# Mutating a helical minibinder against a DUF4440 protein

The target was a DUF4440 domain-containing protein, and the sequence used may represent just one domain of it.

Target sequence: MRNSRPCYFFILLFAILTTVCTAQKKKKKELTYKYTADNLELYNTIVGMDSIFFQAYNTCDLAKQAAIYSDNIEFYHDQGGLMTVKQEILDGTEKYICGKVTRELVKESIEVYPIKDFGAIEIGLHKFHNNTEKEGTPSHASKFIIFWKNENNKWSITKVVSLH

Starting minibinder, 65 residues in three helices: MDLENLTVEELLELHRRLFVVAQRVLGPGKSSPEADAFERRVRRIVTRRTGNPNAVDQYMQRQYQ

Predicted complex (target, then binder):
């Protein structure tokens, strides 16, 4: 009669393999920055300004956009270049954007940083929806940066970085 | 100038530059019969070459969105 005792070598080898697999699943800590709003009042103020401005953009309220833009606006557009004349930004918006393009804020992406004696910097993601492009054209989330100046509780946009 | 000798890319950029110049010379929201006729001609050529009647507007939308 042949002895049918299991081979402990294979059992030990399986235990070693499972240990190696679990050790390989241990990753280095992800070196990712996690944003937390340390100043919730400021955060909510800037998100409130986003709501006003994105609504103005999406409804072609050029008077509201003009009122929020600083007269010294610097608009760094990755496709359109640097625009420093508020009326030229608004003219292009009126002719080519209004009624044709809408802008979506990715609300969970918003980060707000206080800037002492100035206001705040906002970083976030936006998407654009163009009704003149072919159906099924992807709407990618892209970065934007806004420099918000606070002048006696009046918030204005002084610089924009708009990526697409 | 014979616009037919320009590429689609050159026609699109020429339209963009002339829009900016027209706003500076004529004032915001202003145009002229000559500027309008030029724009119509660019749109006609670009549409014929690309098969896309929205190509000029799509180019300009990318500049301002």
């Amino acid at each position: 009669m042949r002895n049918s005792r299991p081979c402990y070598f294979f059992i030990l080898l399986f235990a070693i393999l499972t240990t190696v697999c679990t050790a390989q699943k241990k990753k280095k800590k992800e070196l990712t920055y996690k944003y937390t709003a340390d100043n919730l009042e400021l955060y909510n103020t800037i998100v409130g300004m986003d709501s006003i401005f994105f609504q103005a953009y999406n409804t072609c309220d050029l008077a509201k956009q003009a009122a929020i833009y600083s007269d010294n606006i610097e608009f760094y557009h990755d496709q359109g270049g640097l625009m420093t004349v508020k009326q030229e930004i608004l003219d292009g918006t009126e002719k080519y954007i209004c009624g044709k393009v809408t802008r979506e804020l990715v609300k969970e992406s918003i980060e707000v940083y206080p800037i002492k004696d100035f206001g705040a910097i906002e970083i976030g993601l936006h998407k654009f929806h163009n009704n003149t492009e072919k159906e099924g054209t992807p709407s990618h989330a892209s970065k934007f940066i806004i420099f918000w100046k606070n002048e006696n509780n009046k918030w204005s946009i002084t610089k924009v970085v708009s990526l697409h | 100038m014979d616009l037919e000798n320009l590429t689609v890319e050159e026609l699109l950029e020429l339209h963009r530059r002339l829009f900016v110049v027209a706003q500076r010379v004529l004032g915001p929201g202003k145009s002229s019969p000559e500027a309008d006729a030029f724009e119509r001609r660019v749109r006609r050529i670009v549409t014929r070459r690309t098969g896309n009647p929205n190509a000029v507007d799509q180019y300009m939308q990318r500049q301002y969105q």

The site on the target combined a helical stretch from Q87 to I97, strand residues including H77, M83, V101, F128 and N130, and loop residues including Q79, K100, T132 and H164. All structures and binding effects here were computed by a predictive model, so they are plausible estimates rather than measurements.

Each trial mutated the baseline, meaning the best binder up to that point, and mutations were carried forward only when the variant scored above it.

## The binder's C-terminal end and the salt bridges

Trial 1 made Q65->Y at the binder's last residue, which had packed against target F128 and H164 and hydrogen-bonded to N130, with backbone bonds to H77 and H164. The variant scored far below the baseline. Tyrosine reached target I97 and V101 but lost the bonds to N130 and H164, suggesting that extra packing could not replace polar contacts here.

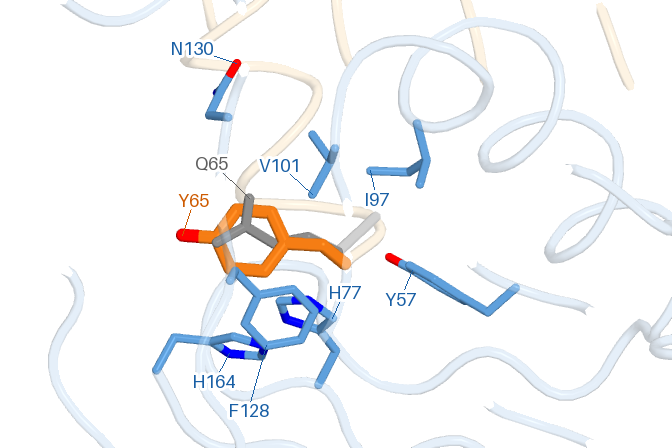
Q65->Y near target H77, F128, N130 and H164, with the old side chain gray, the new one orange and target residues blue. Here and below, any dashes link polar atoms that lie close in one sampled model; a bond that most other predictions lack is treated as absent in the text.

Trial 2 combined M60->W + R62->N in helix 3, where M60 had rested on target Y96 and R62 had only grazed H77 and Q79. Predicted binding was much weaker. W60 still met target Y96 and N62 made a backbone hydrogen bond to H77, but binder H15 lost its bond to Y96. The bulky indole may have disturbed that region, although neither mutation was isolated.

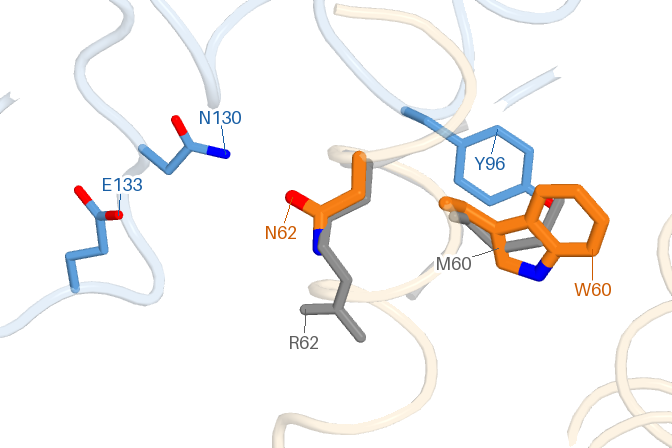
M60->W + R62->N, with target Y96, N130 and E133.

Trial 3 tested E39->D + Q61->R. In helix 2, E39 had formed a salt bridge with target K95, while Q61 in helix 3 had packed against Y96 and V101. The pair scored below the baseline. The shorter aspartate lost the bridge, and R61, though hydrogen-bonded to target N131, brought its positive charge near K100. Either change could have been costly.

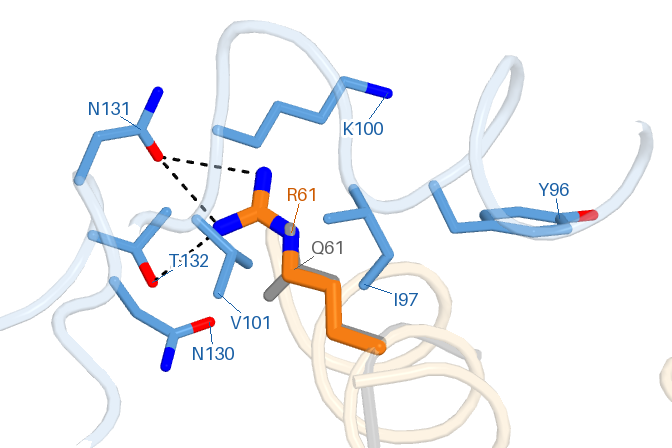
Q61->R among target Y96, K100, V101 and N131.

In trial 4, R24->Y + M60->F replaced the helix 1 salt-bridge partner of target E88 and the methionine beside Y96. Predicted binding weakened. F60 stayed against target Y96, whereas Y24 made no lasting contact. The missing charge pair was a plausible cause, though the ring at binder position 60 may also have mattered.

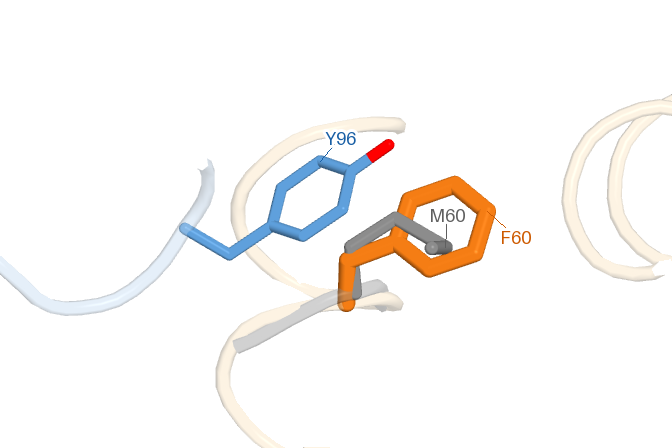
M60->F beside target Y96.

## Helix 3 and the target loop around T132

Trial 5 introduced Q58->Y, at a glutamine that had leaned on target T132. It scored above the starting design and became the baseline. Tyrosine covered both T132 and E133 of the target, and binder Q61 gained a hydrogen bond to N131. The broad ring probably helped seat the helix against this loop.

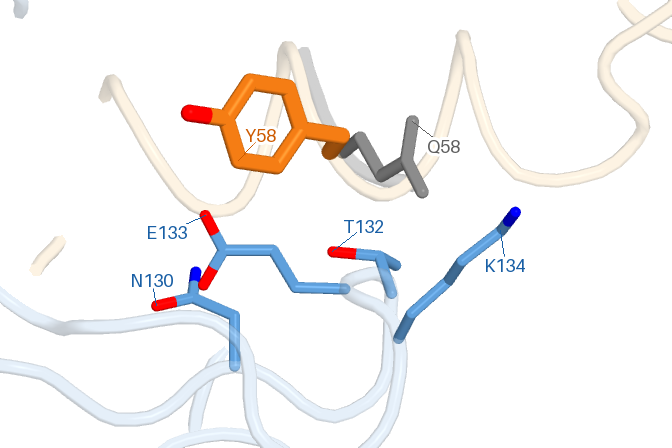
Q58->Y, with target N130, T132, E133 and K134.

Trial 6, Y58->Q + R62->N, removed that ring from target T132 and E133 and replaced an arginine now lying against Q79. The result fell below the baseline. Q58 hydrogen-bonded to the target's T132 backbone and N62 made a backbone bond to H77, but binder Q61 stopped packing against T132. The new bonds apparently did not make up for the lost packing.

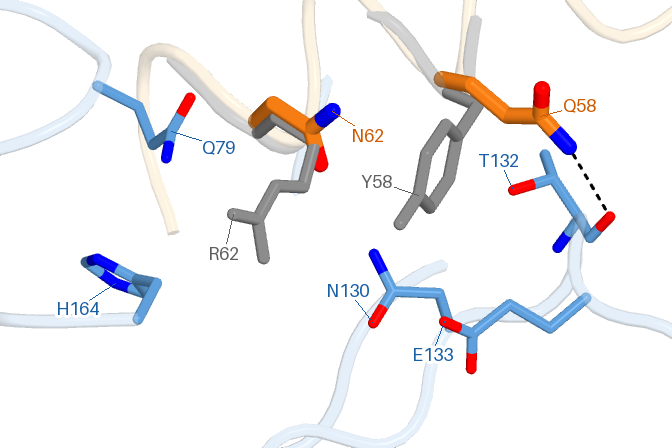
Y58->Q + R62->N near target Q79, T132, E133 and H164.

Trial 7 made Q61->D. The glutamine had packed against target V101 and T132 and hydrogen-bonded to N130, N131 and T132. Predicted binding was far weaker. Aspartate touched target Y96 and V101 but, of those bonds, kept only the one to N130, and binder Q65 lost its own bond there. A shorter side chain with no hydrogen-bond donor probably could not sustain the network, despite a new salt bridge from binder D57 to target K100.

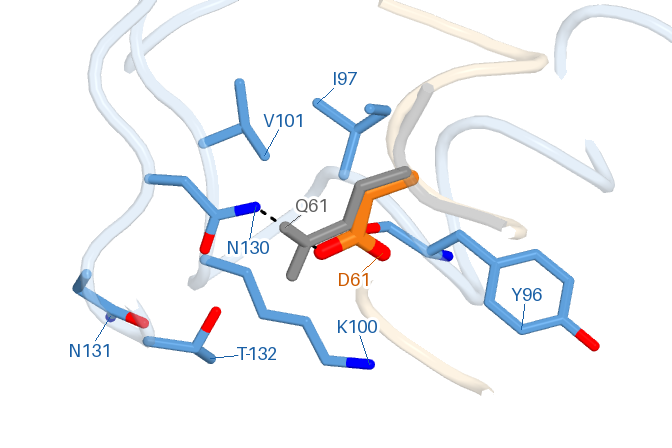
Q61->D among target V101, N130, N131 and T132.

Trial 8 applied Y58->R to the ring covering target T132 and E133. This scored below the baseline. Arginine formed a salt bridge with target E133, but the ring's packing disappeared, as did the bonds from binder Q61 to N131 and T132. Fit against the loop seemed to matter more than complementary charge.

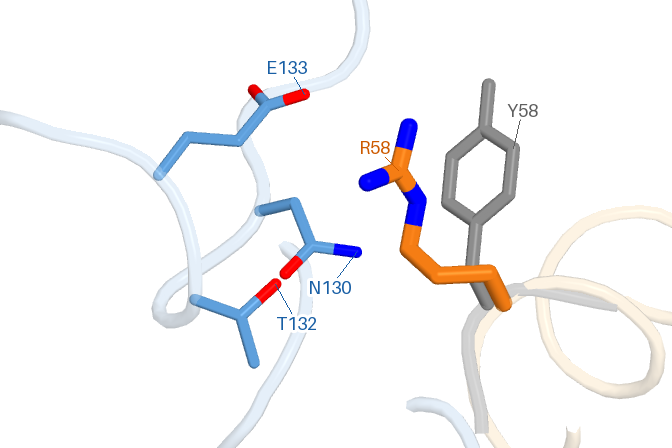
Y58->R facing target N130, T132 and E133.

## The target helix and the surface around M83

Trial 9 paired Q23->F + R62->D, at residues that had contacted target D91 and Q79, respectively. It scored far below the baseline. The binder could not be placed reliably, leaving no trustworthy contacts to explain the result.

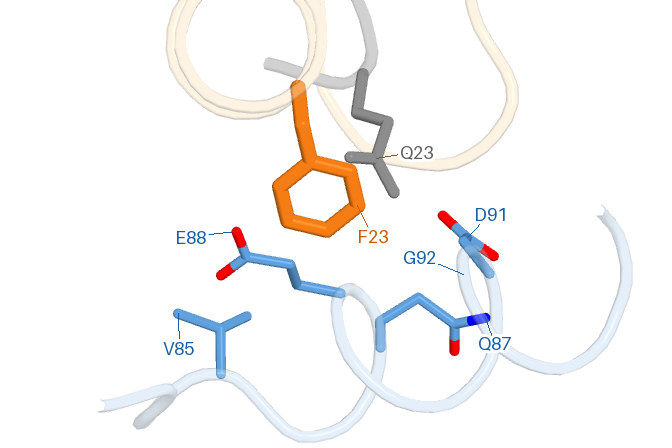
Q23->F, with target Q87, E88, D91 and G92.

Trial 10 tested V25->R + Y64->F. V25 in helix 1 had made no consistent contact, while Y64 in helix 3 had nestled against target M83, G92, Y96 and I97. Predicted binding was much weaker. F64 kept those partners, R25 stayed off the target, and binder Q61 lost its packing against T132. These small shifts did little to explain so large a drop.

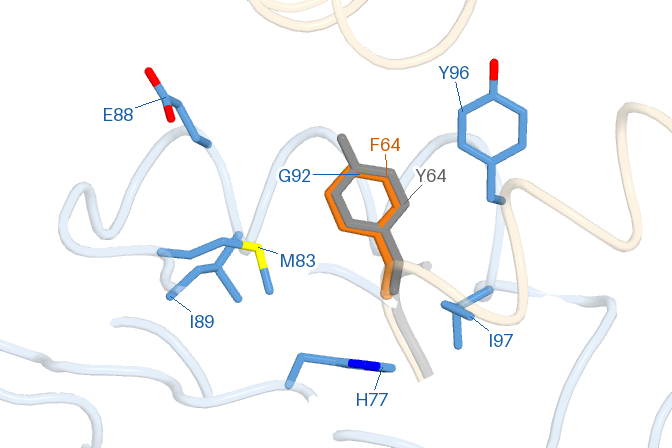
Y64->F among target M83, G92, Y96 and I97.

Trial 11 tested Q63->M + Y64->F, changing the same tyrosine along with a glutamine that had only brushed target H77, Q79, G80 and M83. The variant scored above the baseline, and both mutations were kept. M63 packed against target Q79, and F64 retained the tyrosine's neighbors. Binder R16 gained a hydrogen bond to the target's G80 backbone, binder V20 met E88, and binder Q65 added a backbone bond to S162. The contrast with trial 10 suggested that methionine helped, that R25 had hurt, or both. The contribution of F64 itself remained unknown.

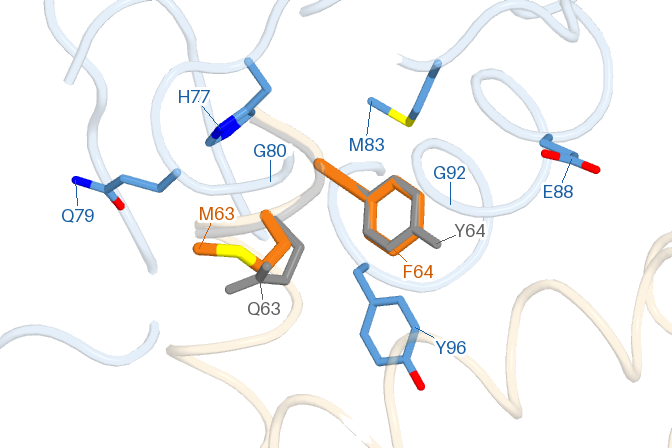
Q63->M + Y64->F near target H77, Q79, M83 and Y96.

## Binder contacts with target Y96, T132 and Q79

Trial 12 made M60->Y, at the methionine resting on target Y96. It scored far below the new baseline. Tyrosine kept that contact, but binder R16, F19 and Y58 lost theirs with target G80, G92 and E133, respectively. A rigid ring may have shifted the binder where flexible methionine had fitted, consistent with the paired mutations in trials 2 and 4.

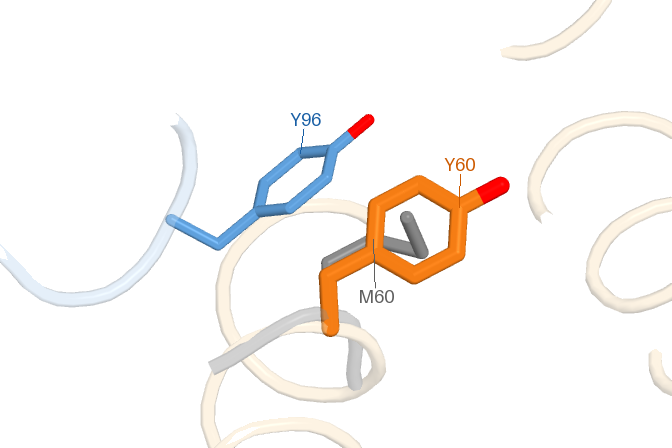
M60->Y beside target Y96.

Trial 13 combined L18->Y + Y58->Q. L18 in helix 1 had no regular target partner, and Y58 had covered target T132 and E133. Predicted binding was stronger, making this the baseline. Y18 also stayed off the target, Q58 touched only T132, and binder Q61 lost its packing there, so the contacts did not explain the gain. Since tyrosine had beaten glutamine at position 58 earlier, Y18 may have helped indirectly through the binder's fold, but it was never tested alone.

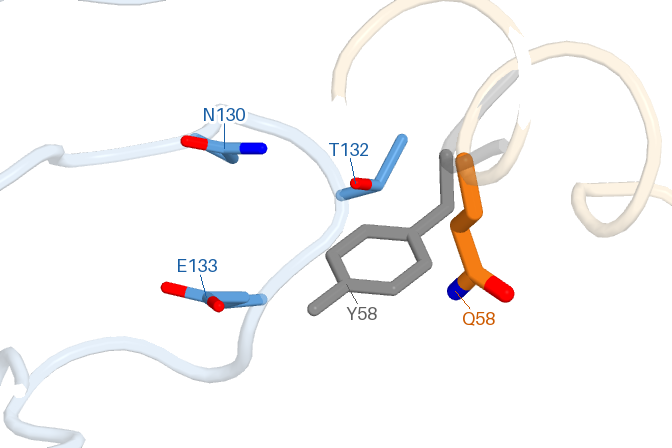
Y58->Q, with target N130, T132 and E133.

In trial 14, R24->H + M63->Q changed the arginine bridging to target E88 and the methionine lying against Q79. The pair scored below the baseline. H24 lost the bridge, while Q63 kept a backbone bond to target H77 and packed against G80 instead. Binder R62 also let go of target Q79. As in trial 4, losing the charge pair may have hurt, but a second mutation again clouded the cause.

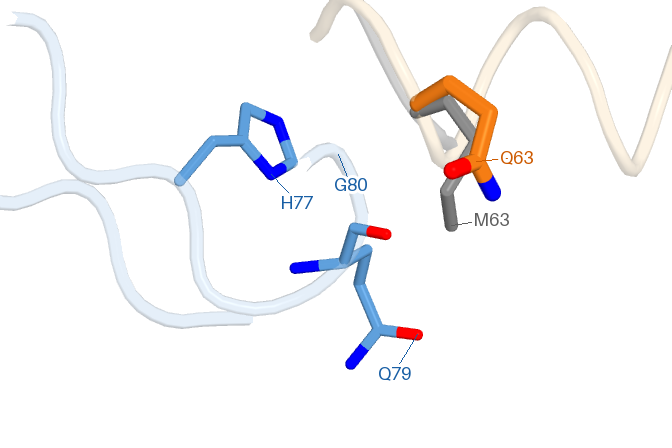
M63->Q near target H77, Q79 and G80.

## The face of the target helix and the interface rim

Trial 15 made F19->M + E34->D. F19 in helix 1 had spanned target D91, G92, K95 and Y96, whereas E34 in helix 2 had no stable contact. Predicted binding was far weaker. M19 only skimmed target K95 and Y96, D34 remained unengaged, and binder H15, R16 and V20 lost contacts. The flat ring had probably filled the space over the target's glycine better than methionine could.

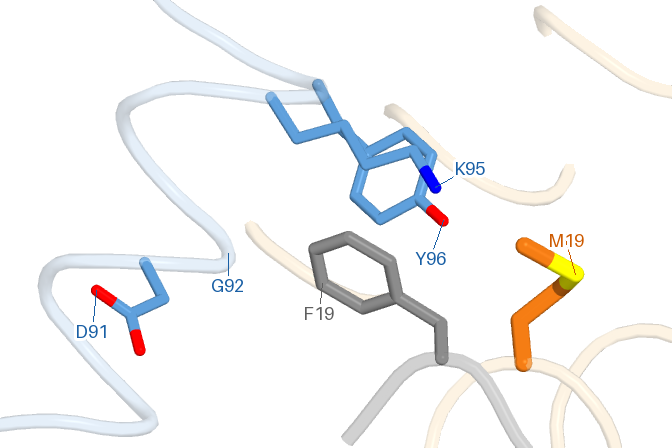
F19->M over target D91, G92, K95 and Y96.

Trial 16 placed P28->S + S32->D in the loop after helix 1, where P28 had touched target Q87 and S32 had no persistent partner. It scored below the baseline. S28 hydrogen-bonded to target Q87 and D91, D32 stayed clear, and binder Q65 lost its backbone bond to S162. Proline's rigidity may have been worth more than the added bonds, although the aspartate could also have been responsible.

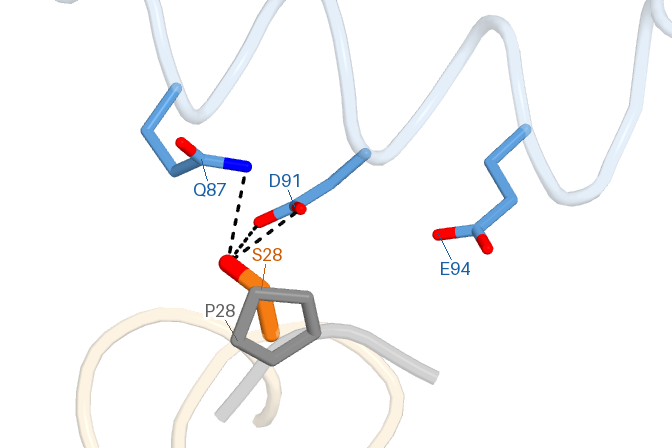
P28->S beside target Q87, D91 and E94.

Trial 17 made D57->T, at a helix 3 residue in marginal contact with target Y96 and T132. Predicted binding was much weaker. Threonine only grazed target T132, while binder R16 lost its bond to G80 and binder R62 its hold on Q79. A beta-branched side chain, generally a poor fit in helices, may have altered the binder's shape.

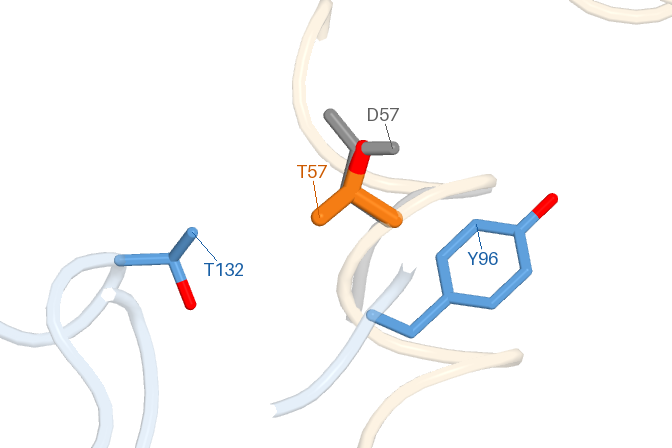
D57->T, with target Y96 and T132.

## The whole interface

The best design came from trial 13 and differed from the start by L18->Y + Q63->M + Y64->F, position 58 having returned to glutamine. It scored far above the starting design, and its interface was predicted with confidence.

Final sequence: MDLENLTVEELLELHRRYFVVAQRVLGPGKSSPEADAFERRVRRIVTRRTGNPNAVDQYMQRMFQ

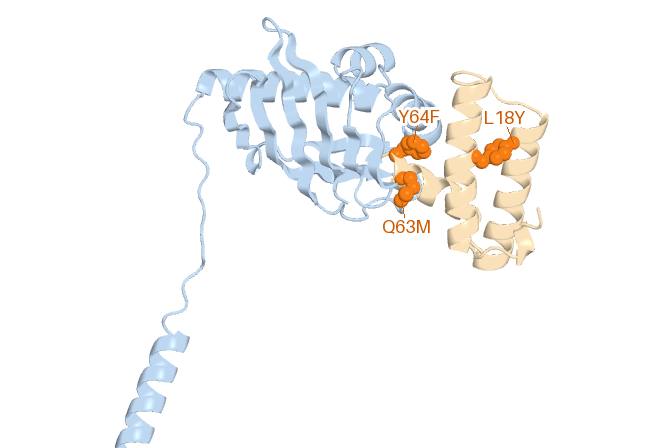
The final complex, with the target pale blue, the binder pale orange and side chains that differ from the start as orange spheres.

The predictions favored a binder that surrounded target G92 and Y96 with nonpolar side chains: aromatic rings at binder positions 19 and 64 and a flexible methionine at 60. Beside that patch, they favored glutamines at 61 and 65, bonding to the target's N130 region. The best design also set M63 against target Q79, R24 against E88 and P28 against Q87, and carried Y18 outside the interface, although the evidence for these, as for 19 and 64, came from paired mutations. Position 58 accommodated tyrosine or glutamine against target T132.

The predictions argued against aromatics at binder position 60, tyrosine at 65, charged residues at 61, arginine at 58 and threonine at 57, and more tentatively against breaking the salt bridges to target E88 and K95. A new contact seldom paid off when it came at the expense of the existing network.